Nanobody mutations at the interface with a DUF1566 domain-containing protein

Target, a DUF1566 domain-containing protein from Gammaproteobacteria: MFTNSPSKIALHSLGGSVNNGFTQEIGTSGPAGDFFWFTRENASRLCATYGNESLAGRTNWRLATKNELKLELFNTYGNMFNARGWPVRLSYWSSTSRGPGFLNASLKNGNEGASMGEEELYASCVSVP

Starting nanobody: QVQLQESGGGLVQAGGSLRLSCAASGNTDEFYAAGWYRQAPGKEREFVAAISYRGRTNYADSVKGRFTISRDNAKNTVYLQMNSLKPEDTAVYYCASLIFGYWGQGTQVTVSS

Backbone model:
Amino acid sequence: MFTNSPSKIALHSLGGSVNNGFTQEIGTSGPAGDFFWFTRENASRLCATYGNESLAGRTNWRLATKNELKLELFNTYGNMFNARGWPVRLSYWSSTSRGPGFLNASLKNGNEGASMGEEELYASCVSVP
Amino acid sequence: QVQLQESGGGLVQAGGSLRLSCAASGNTDEFYAAGWYRQAPGKEREFVAAISYRGRTNYADSVKGRFTISRDNAKNTVYLQMNSLKPEDTAVYYCASLIFGYWGQGTQVTVSS
Repeated sequence: MFTNSPSKIALHSLGGSVNNGFTQEIGTSGPAGDFFWFTRENASRLCATYGNESLAGRTNWRLATKNELKLELFNTYGNMFNARGWPVRLSYWSSTSRGPGFLNASLKNGNEGASMGEEELYASCVSVP
Repeated sequence: QVQLQESGGGLVQAGGSLRLSCAASGNTDEFYAAGWYRQAPGKEREFVAAISYRGRTNYADSVKGRFTISRDNAKNTVYLQMNSLKPEDTAVYYCASLIFGYWGQGTQVTVSS
């Protein structure tokens, strides 16, 4: 069970969480609206917040791994805006380390990257029973 | 996966009312925070209203005071009560699962002057 990166409206409807800022989607790489971006640390804190709030009755929410983003989402469904209406203008953080940094994946096109944790990226949380 | 089905659209005169429904089926755990969006011809899809699982609501400024979102969690259904309808409200209305990113197929609302 995977969450998208939360819109400003979606996260406010849940009572908020840590975030760093927002970017605007305009209907080409995501539904029109403001979607939060995160540092890598705050992406993990988002998922901890979902666990503490028992989102969908689950307490084991965590940031998705690179393989979960790439294999279970992108390779399975393709562009996640087209498949599920997810925001995909930015790449998604993963929990997968690469040296002192972390891997990320685009859910628009499947491209992978690495960053030290301060980039403006999206977050997807996963719960596995 | 969750499947979302909208209903309740139609033709109505300006000043009238409609009530839209969005019924979730399949994996209904993925129907948590929900919302309504709308898309008029030649325009981008725009936010209308949202409701959390616990009932906290949010509205676009253009519909505030006229539209009311509500939900019945026992029926896995979200509603949009639309009052004081204007020609500008004419659009296809889409139900959405906000956190998990699912959409219905849409229902047409047409408001005649």

Residues are numbered sequentially along each chain, not by an antibody convention. The site includes the target's N-terminal stretch from Met1 to Asn4, a helix bearing Ile9, Ala10, His12, Ser13 and Leu14, the loop residues Leu55, Ala56 and Trp61, and the segment from Arg84 to Trp86. The nanobody approaches it with all three CDRs and part of its framework.

All structures and effects on binding described here are predicted by computation, not measured. Each candidate is made from the baseline, the best design up to that point, and is compared with it.

1. L98H changes a CDR3 leucine that rests against target Ala10 and hydrogen-bonds through its backbone to target Asn4. The mutation is expected to hurt, and the baseline keeps Leu98. The candidate cannot be placed reliably on the target, so its contacts are unknown. A polar ring may be a poor substitute for an aliphatic chain on this nonpolar part of the helix.

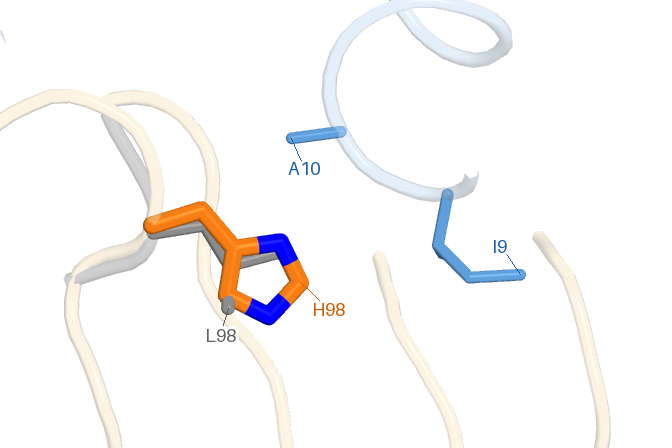
L98H beside target Ile9 and Ala10, with the old side chain in gray, the new one in orange and target residues in blue. Here and below, any dashes link polar atoms that lie close in one sampled model; only those that persist from model to model count as bonds in the text.

2. I99T alters the next CDR3 residue, which touches target Thr3, Ala10 and Leu14 and forms a main-chain hydrogen bond with Asn4. The calculation disfavors it, and Ile99 stays. No dependable model of the complex emerges. Threonine keeps the branched shape but is shorter and carries a hydroxyl, so it probably fills this largely hydrophobic space less well.

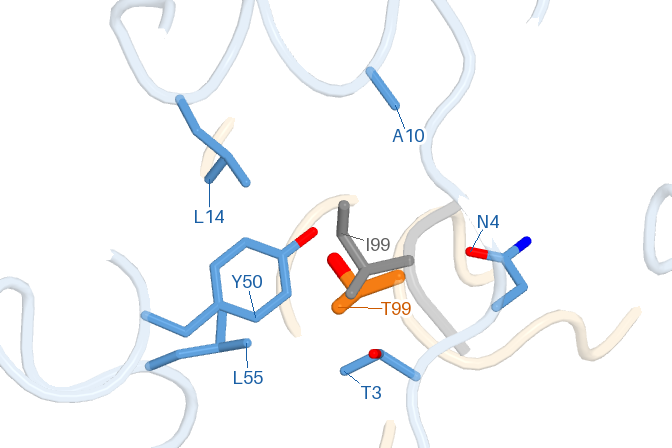
I99T among target Thr3, Asn4, Ala10, Leu14, Tyr50 and Leu55.

3. S52G removes a CDR2 side chain that lies against target Ser13. The modelled interaction gets stronger, and Gly52 enters the baseline. The glycine only grazes Ser13, while binder Arg56 gains contact with target Gly15. In this background, the extra room or flexibility may let CDR2 settle differently at the end of the helix.

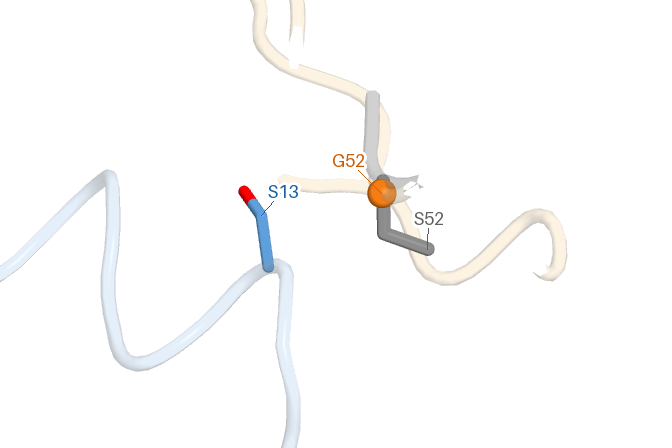
S52G next to target Ser13.

4. Y102R replaces a CDR3 tyrosine that both leans on and hydrogen-bonds to target Arg84. Predicted binding is about the same, so the baseline is unchanged. The new arginine still lies against Arg84, but it lacks the hydrogen bond and brings two positive charges close together. Both would normally be costly, and the contacts do not explain why they are tolerated.

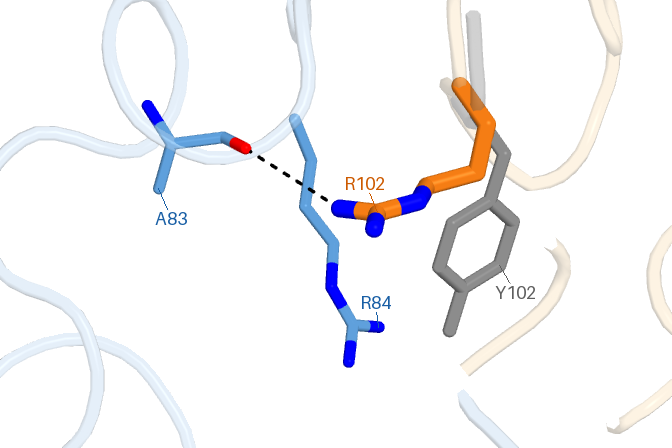
Y102R near target Ala83 and Arg84.

5. D29P puts proline in place of a CDR1 aspartate that touches target Met1. The calculation shows no real preference, and Asp29 is kept. Proline maintains the Met1 contact. Elsewhere, binder Ile99 gains target Leu55 and binder Phe100 loses target Phe2. The acidic group at position 29 appears dispensable.

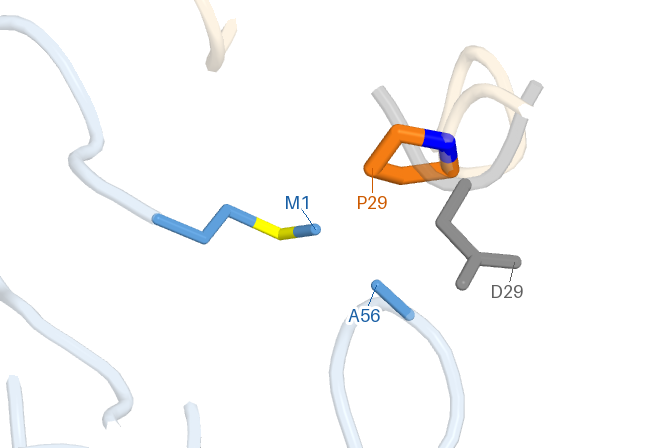
D29P near target Met1 and Ala56.

6. D29F/G52S places an aromatic ring at the CDR1 position beside target Met1 and restores serine where Gly52 grazes target Ser13. This candidate is expected to be a weaker binder and is set aside. Its position on the target is too uncertain for contacts to be read, and the loss cannot be assigned to either mutation from this pair.

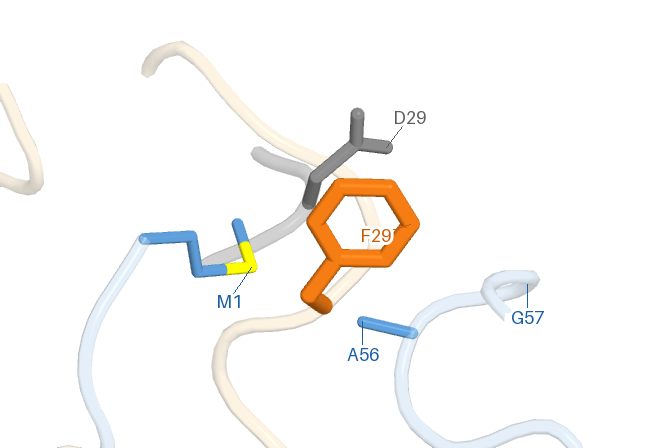
D29F with target Met1, Ala56 and Gly57.

7. Y32R exchanges the CDR1 tyrosine that covers target Leu14, Leu55 and Ala56. The modelled interaction gets much weaker, and Tyr32 remains. The calculation finds no trustworthy arrangement of the two proteins. The three target side chains form a hydrophobic patch, which probably suits a flat ring far better than a flexible, charged chain that is costly to bury.

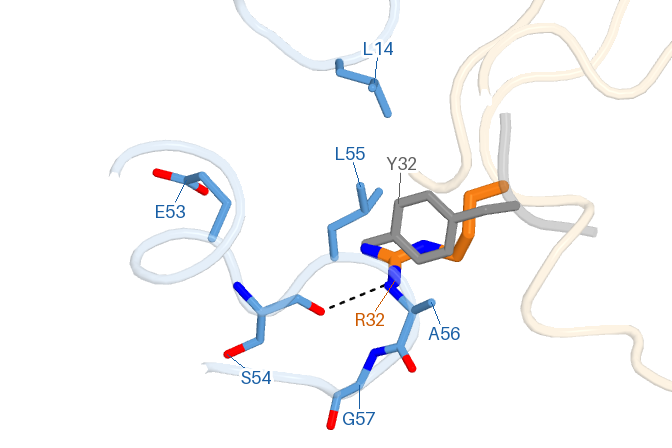
Y32R near target Leu14, Glu53, Ser54, Leu55 and Ala56.

8. Y102N substitutes a small amide for the tyrosine that contacts and hydrogen-bonds to target Arg84. It is expected to help, and Asn102 joins the baseline. Asparagine keeps both kinds of contact and adds a backbone-to-backbone hydrogen bond with Arg84. That target residue also gains a salt bridge with binder Glu30 and a hydrogen bond from the backbone of binder Phe100. A short polar side chain, unlike tyrosine or arginine, may leave room for both CDR1 and CDR3 to close around it.

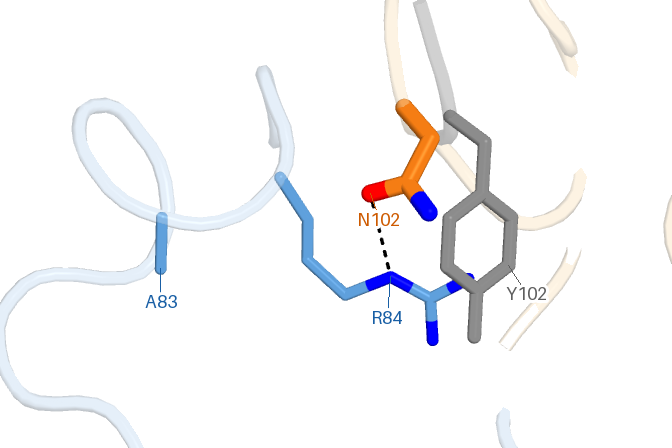
Y102N near target Ala83 and Arg84.

9. Y32W/R56E enlarges the ring lying over target Leu14, Leu55 and Ala56 and reverses the charge of a CDR2 residue that touches target Ser13 and Gly15. The pair makes little predicted difference and is not adopted. Trp32 keeps Leu55 and Ala56 but loses Leu14, and Glu56 keeps only Ser13. Binder Ile99 picks up target Ala10, and binder Phe100 picks up Leu55. Both mutations may be tolerated, although opposing effects could be cancelling.

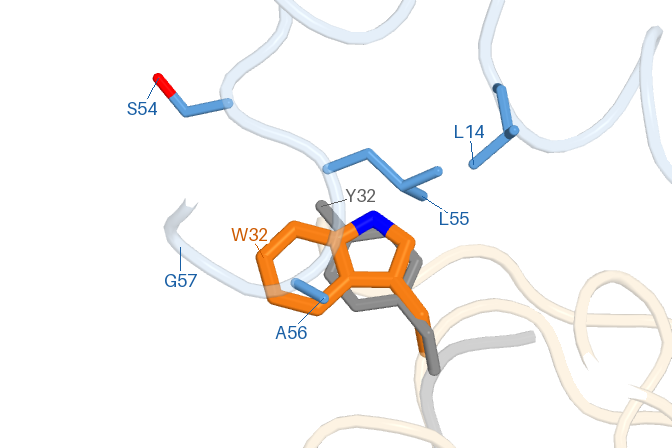
Y32W near target Leu14, Ser54, Leu55, Ala56 and Gly57.

10. R56L changes the same CDR2 arginine alone, again starting from its contacts with target Ser13 and Gly15. The modelled interaction is essentially unchanged, and the baseline retains Arg56. Leucine touches Ser13 but not Gly15. Neither the positive charge nor the reach to Gly15 seems to matter much here.

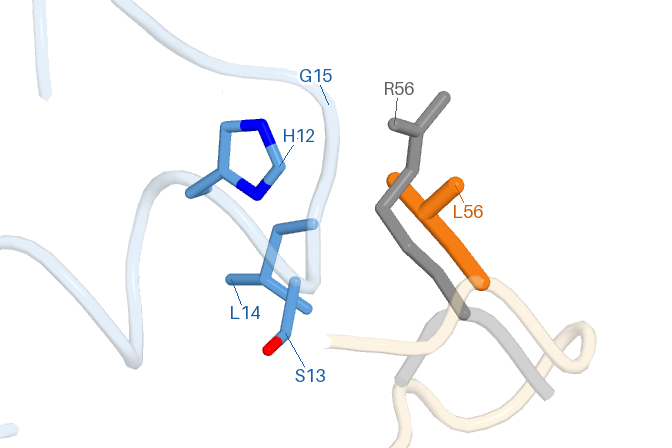
R56L alongside target His12, Ser13, Leu14 and Gly15.

11. L98M/I99Y mutates the two CDR3 residues whose backbones bond to target Asn4. Leu98 also touches target Ala10, and Ile99 touches target Thr3 and Leu14. The calculation strongly disfavors the pair, and neither is kept. Both Asn4 bonds survive, and Met98 adds target Ile9. Tyr99 leaves Thr3 and Leu14 for target Ala10, Tyr50 and Leu55, and hydrogen-bonds to the Ala10 backbone. Binder Tyr32 loses Leu14, and binder Phe100 loses its backbone bond to target Arg84. Crowding by the new ring is plausible, but this candidate does not separate the two mutations.

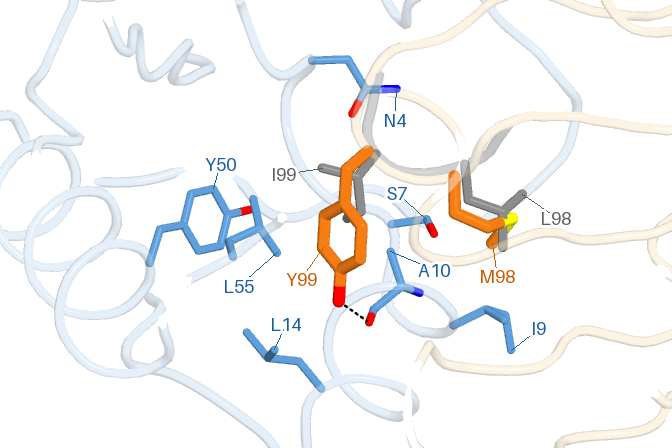
L98M/I99Y among target Asn4, Ile9, Ala10, Leu14, Tyr50 and Leu55.

12. G52S, now alone, returns serine to the position where glycine makes marginal contact with target Ser13. The result is expected to be a weaker binder, so Gly52 stays. Serine sits against Ser13 again, and binder Phe100 gains target Leu55. These added contacts do not explain the loss, but it agrees with the preference for glycine in candidate 3.

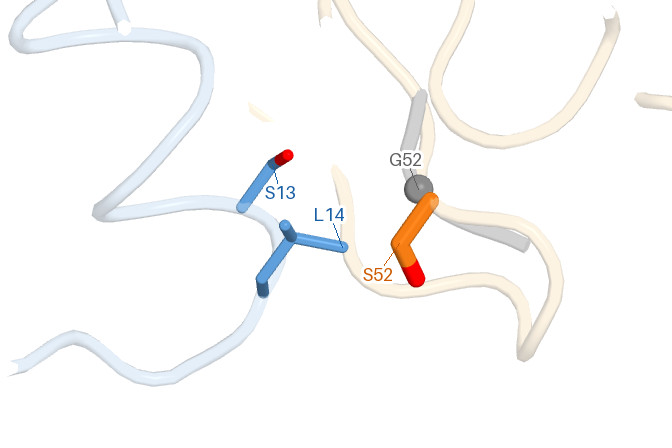
G52S beside target Ser13 and Leu14.

13. I51L moves the branch point of a CDR2 side chain at a position that scarcely reaches target Ser13. It is expected to hurt, and Ile51 is retained. Leucine is equally remote from the target, so the contacts offer no explanation. The cost may lie in the nanobody's own packing beneath CDR2.

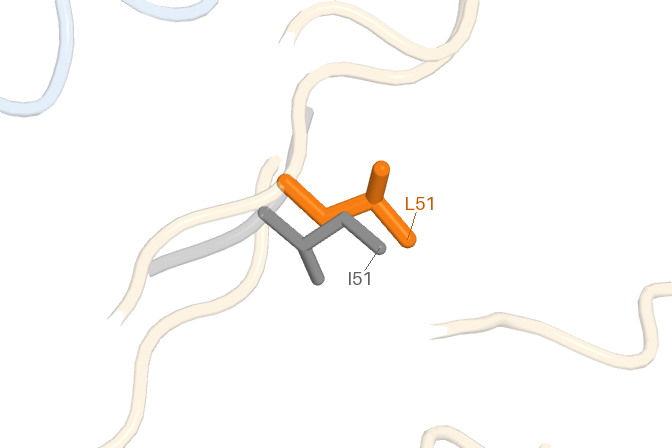
I51L, with no target residue close enough to be drawn.

14. G101S adds a side chain to a CDR3 glycine that just brushes target Asn4, Arg84 and Trp86. The modelled interaction weakens sharply, and the baseline keeps Gly101. Serine hydrogen-bonds to Asn4 and presses against it and Trp86, while binder Phe100 gains target Leu55. However, Phe100 loses its backbone bonds to Arg84 and Trp86, and binder Glu30 loses its salt bridge with Arg84. Even a small side chain seems to push the loop out of position, at a cost far above the value of its own contacts.

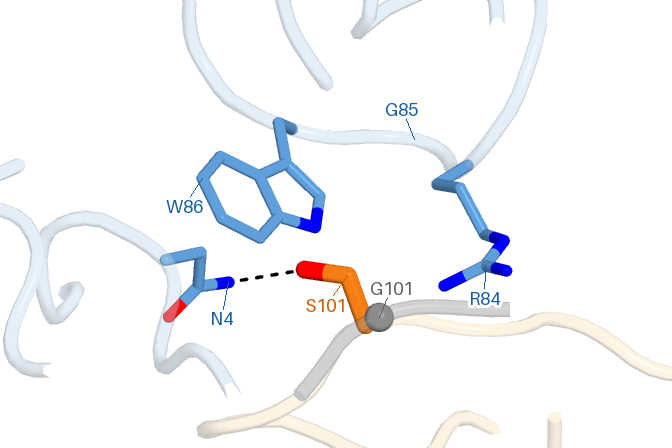
G101S among target Asn4, Arg84, Gly85 and Trp86.

15. A33L/L98M lengthens a CDR1 alanine that hardly reaches target Leu14 and swaps the CDR3 leucine that contacts target Ala10 and bonds to target Asn4. The calculation favors this candidate, and both mutations pass into the baseline. Leu33 spans target Ala10, Ser13 and Leu14, while Met98 preserves the contacts of the leucine it replaces. Binder Arg56 lets go of target Ser13 and Gly15. Fuller hydrophobic coverage of the helix is a plausible reason for the gain, although neither mutation is tested alone.

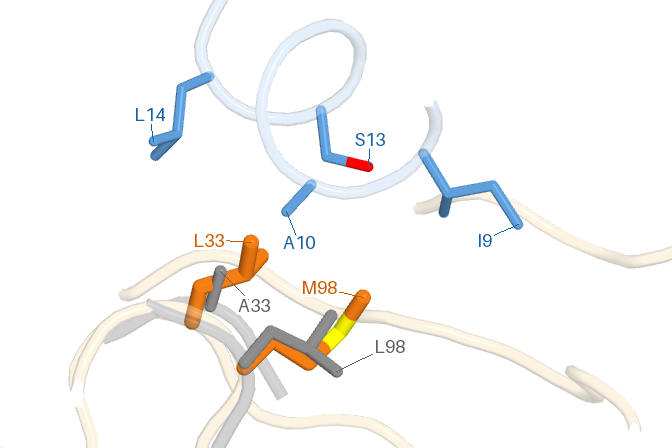
A33L/L98M along target Ile9, Ala10, Ser13 and Leu14.

16. Y32F/F100Y removes a hydroxyl from one binder ring and adds one to another. Tyr32 covers target Leu14, Leu55 and Ala56. Phe100 nestles among target Met1, Phe2, Thr3, Ala56 and Trp61, with backbone bonds to target Arg84 and Trp86. The pair is expected to hurt greatly and is dropped. Phe32 loses Leu14, and Tyr100 retains only Met1 and the Trp86 bond. The mostly nonpolar pocket may have no room for a hydroxyl at position 100, but a contribution from Y32F cannot be excluded.

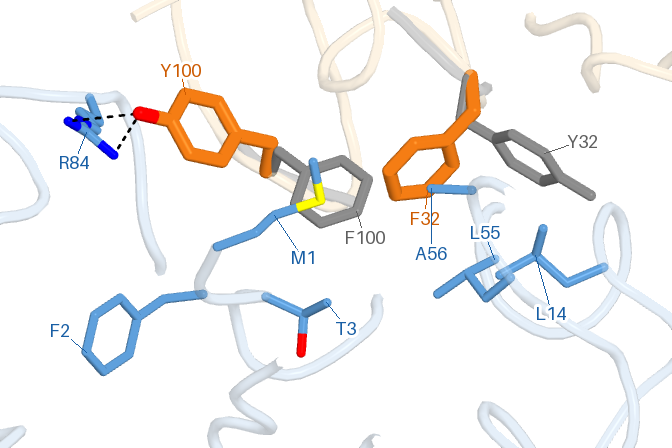
Y32F/F100Y with target Met1, Phe2, Thr3, Leu14, Leu55, Ala56 and Arg84.

17. G52S is applied to the baseline carrying Leu33 and Met98, in which Gly52 has no consistent contact with the target. The candidate is expected to be a stronger binder, and Ser52 returns to the baseline. Serine lightly touches target Ser13 and Leu14, and binder Arg56 regains Ser13. The mutation disfavored in candidate 12 thus has the opposite predicted effect here. Leu33, which also meets Ser13, may have shifted how CDR2 sits on the helix, though such light contacts do not establish a cause.

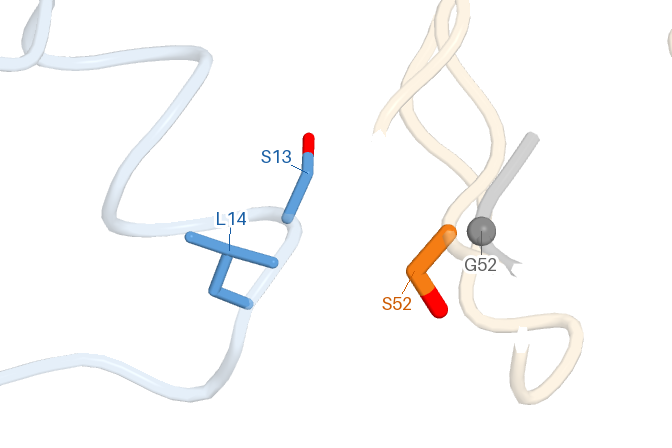
G52S next to target Ser13 and Leu14.

18. I99Y, this time alone, replaces the isoleucine that contacts target Thr3 and Leu14 and pairs its backbone with target Asn4. It is heavily disfavored by the calculation, and Ile99 stays. Tyrosine keeps the Asn4 bond, touches target Ala10, Leu14 and Leu55, and hydrogen-bonds to target Ser13 and the Ala10 backbone. Binder Met98 gains target Ile9. Yet binder Tyr32 and Leu33 both lose Leu14, and binder Arg54 loses a hydrogen bond to the backbone of target Glu53. The ring appears to displace its neighbors, which suggests that it also accounts for much of the loss in candidate 11.

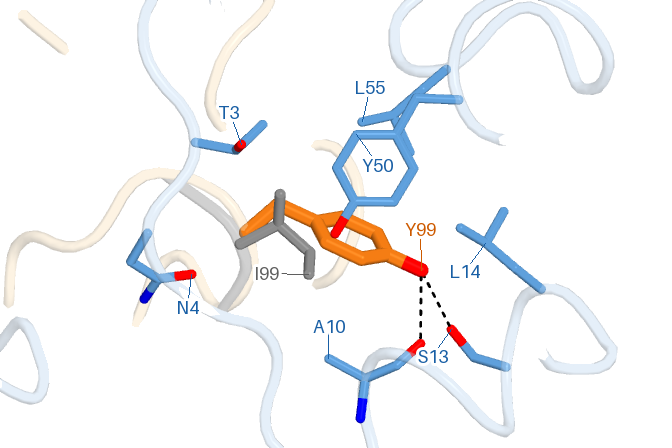
I99Y among target Thr3, Asn4, Ala10, Ser13, Leu14, Tyr50 and Leu55.

The best design overall is candidate 17, which differs from the start by A33L/L98M/Y102N. It is expected to be a much stronger binder than the starting nanobody, and its interface is modelled with confidence.

Final nanobody: QVQLQESGGGLVQAGGSLRLSCAASGNTDEFYLAGWYRQAPGKEREFVAAISYRGRTNYADSVKGRFTISRDNAKNTVYLQMNSLKPEDTAVYYCASMIFGNWGQGTQVTVSS

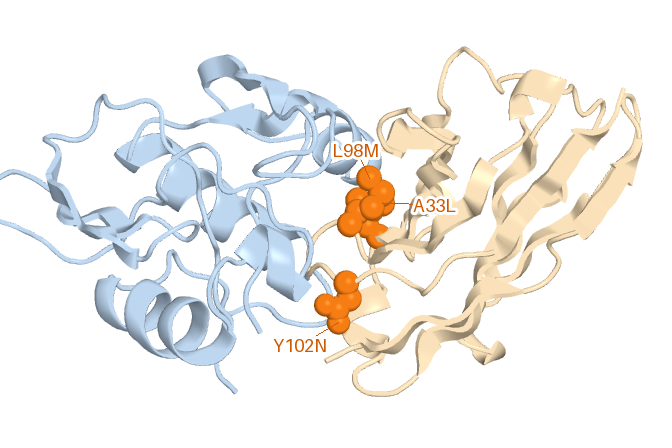
The whole final complex, with the target in pale blue, the binder in pale orange and side chains that differ from the start as orange spheres.

Against this target, the predictions favor a closely fitted CDR3 held by backbone hydrogen bonds, from binder positions 98 and 99 to target Asn4 and from Phe100 to target Arg84 and Trp86. Position 98 suits leucine or methionine, and position 99 suits isoleucine. Phe100 fills the pocket between the target's N terminus, Ala56 and Trp61, and Gly101 lets the loop lie close. A short polar residue, Asn102, is preferred beside target Arg84, which also pairs with binder Glu30. In CDR1, the models favor an aromatic ring at position 32 over target Leu14, Leu55 and Ala56. Leu33, introduced together with Met98, covers the target helix.

Binder positions 29 and 56 tolerate some variation, while the choice of glycine or serine at 52 depends on the surrounding sequence. The predictions argue against arginine at 32, leucine at 51, histidine at 98, threonine or tyrosine at 99, even a small side chain at 101, and the pairs Y32F/F100Y and D29F/G52S. They also disfavor new hydrogen bonds that come at the expense of the packing around target Leu14 or the network around target Arg84.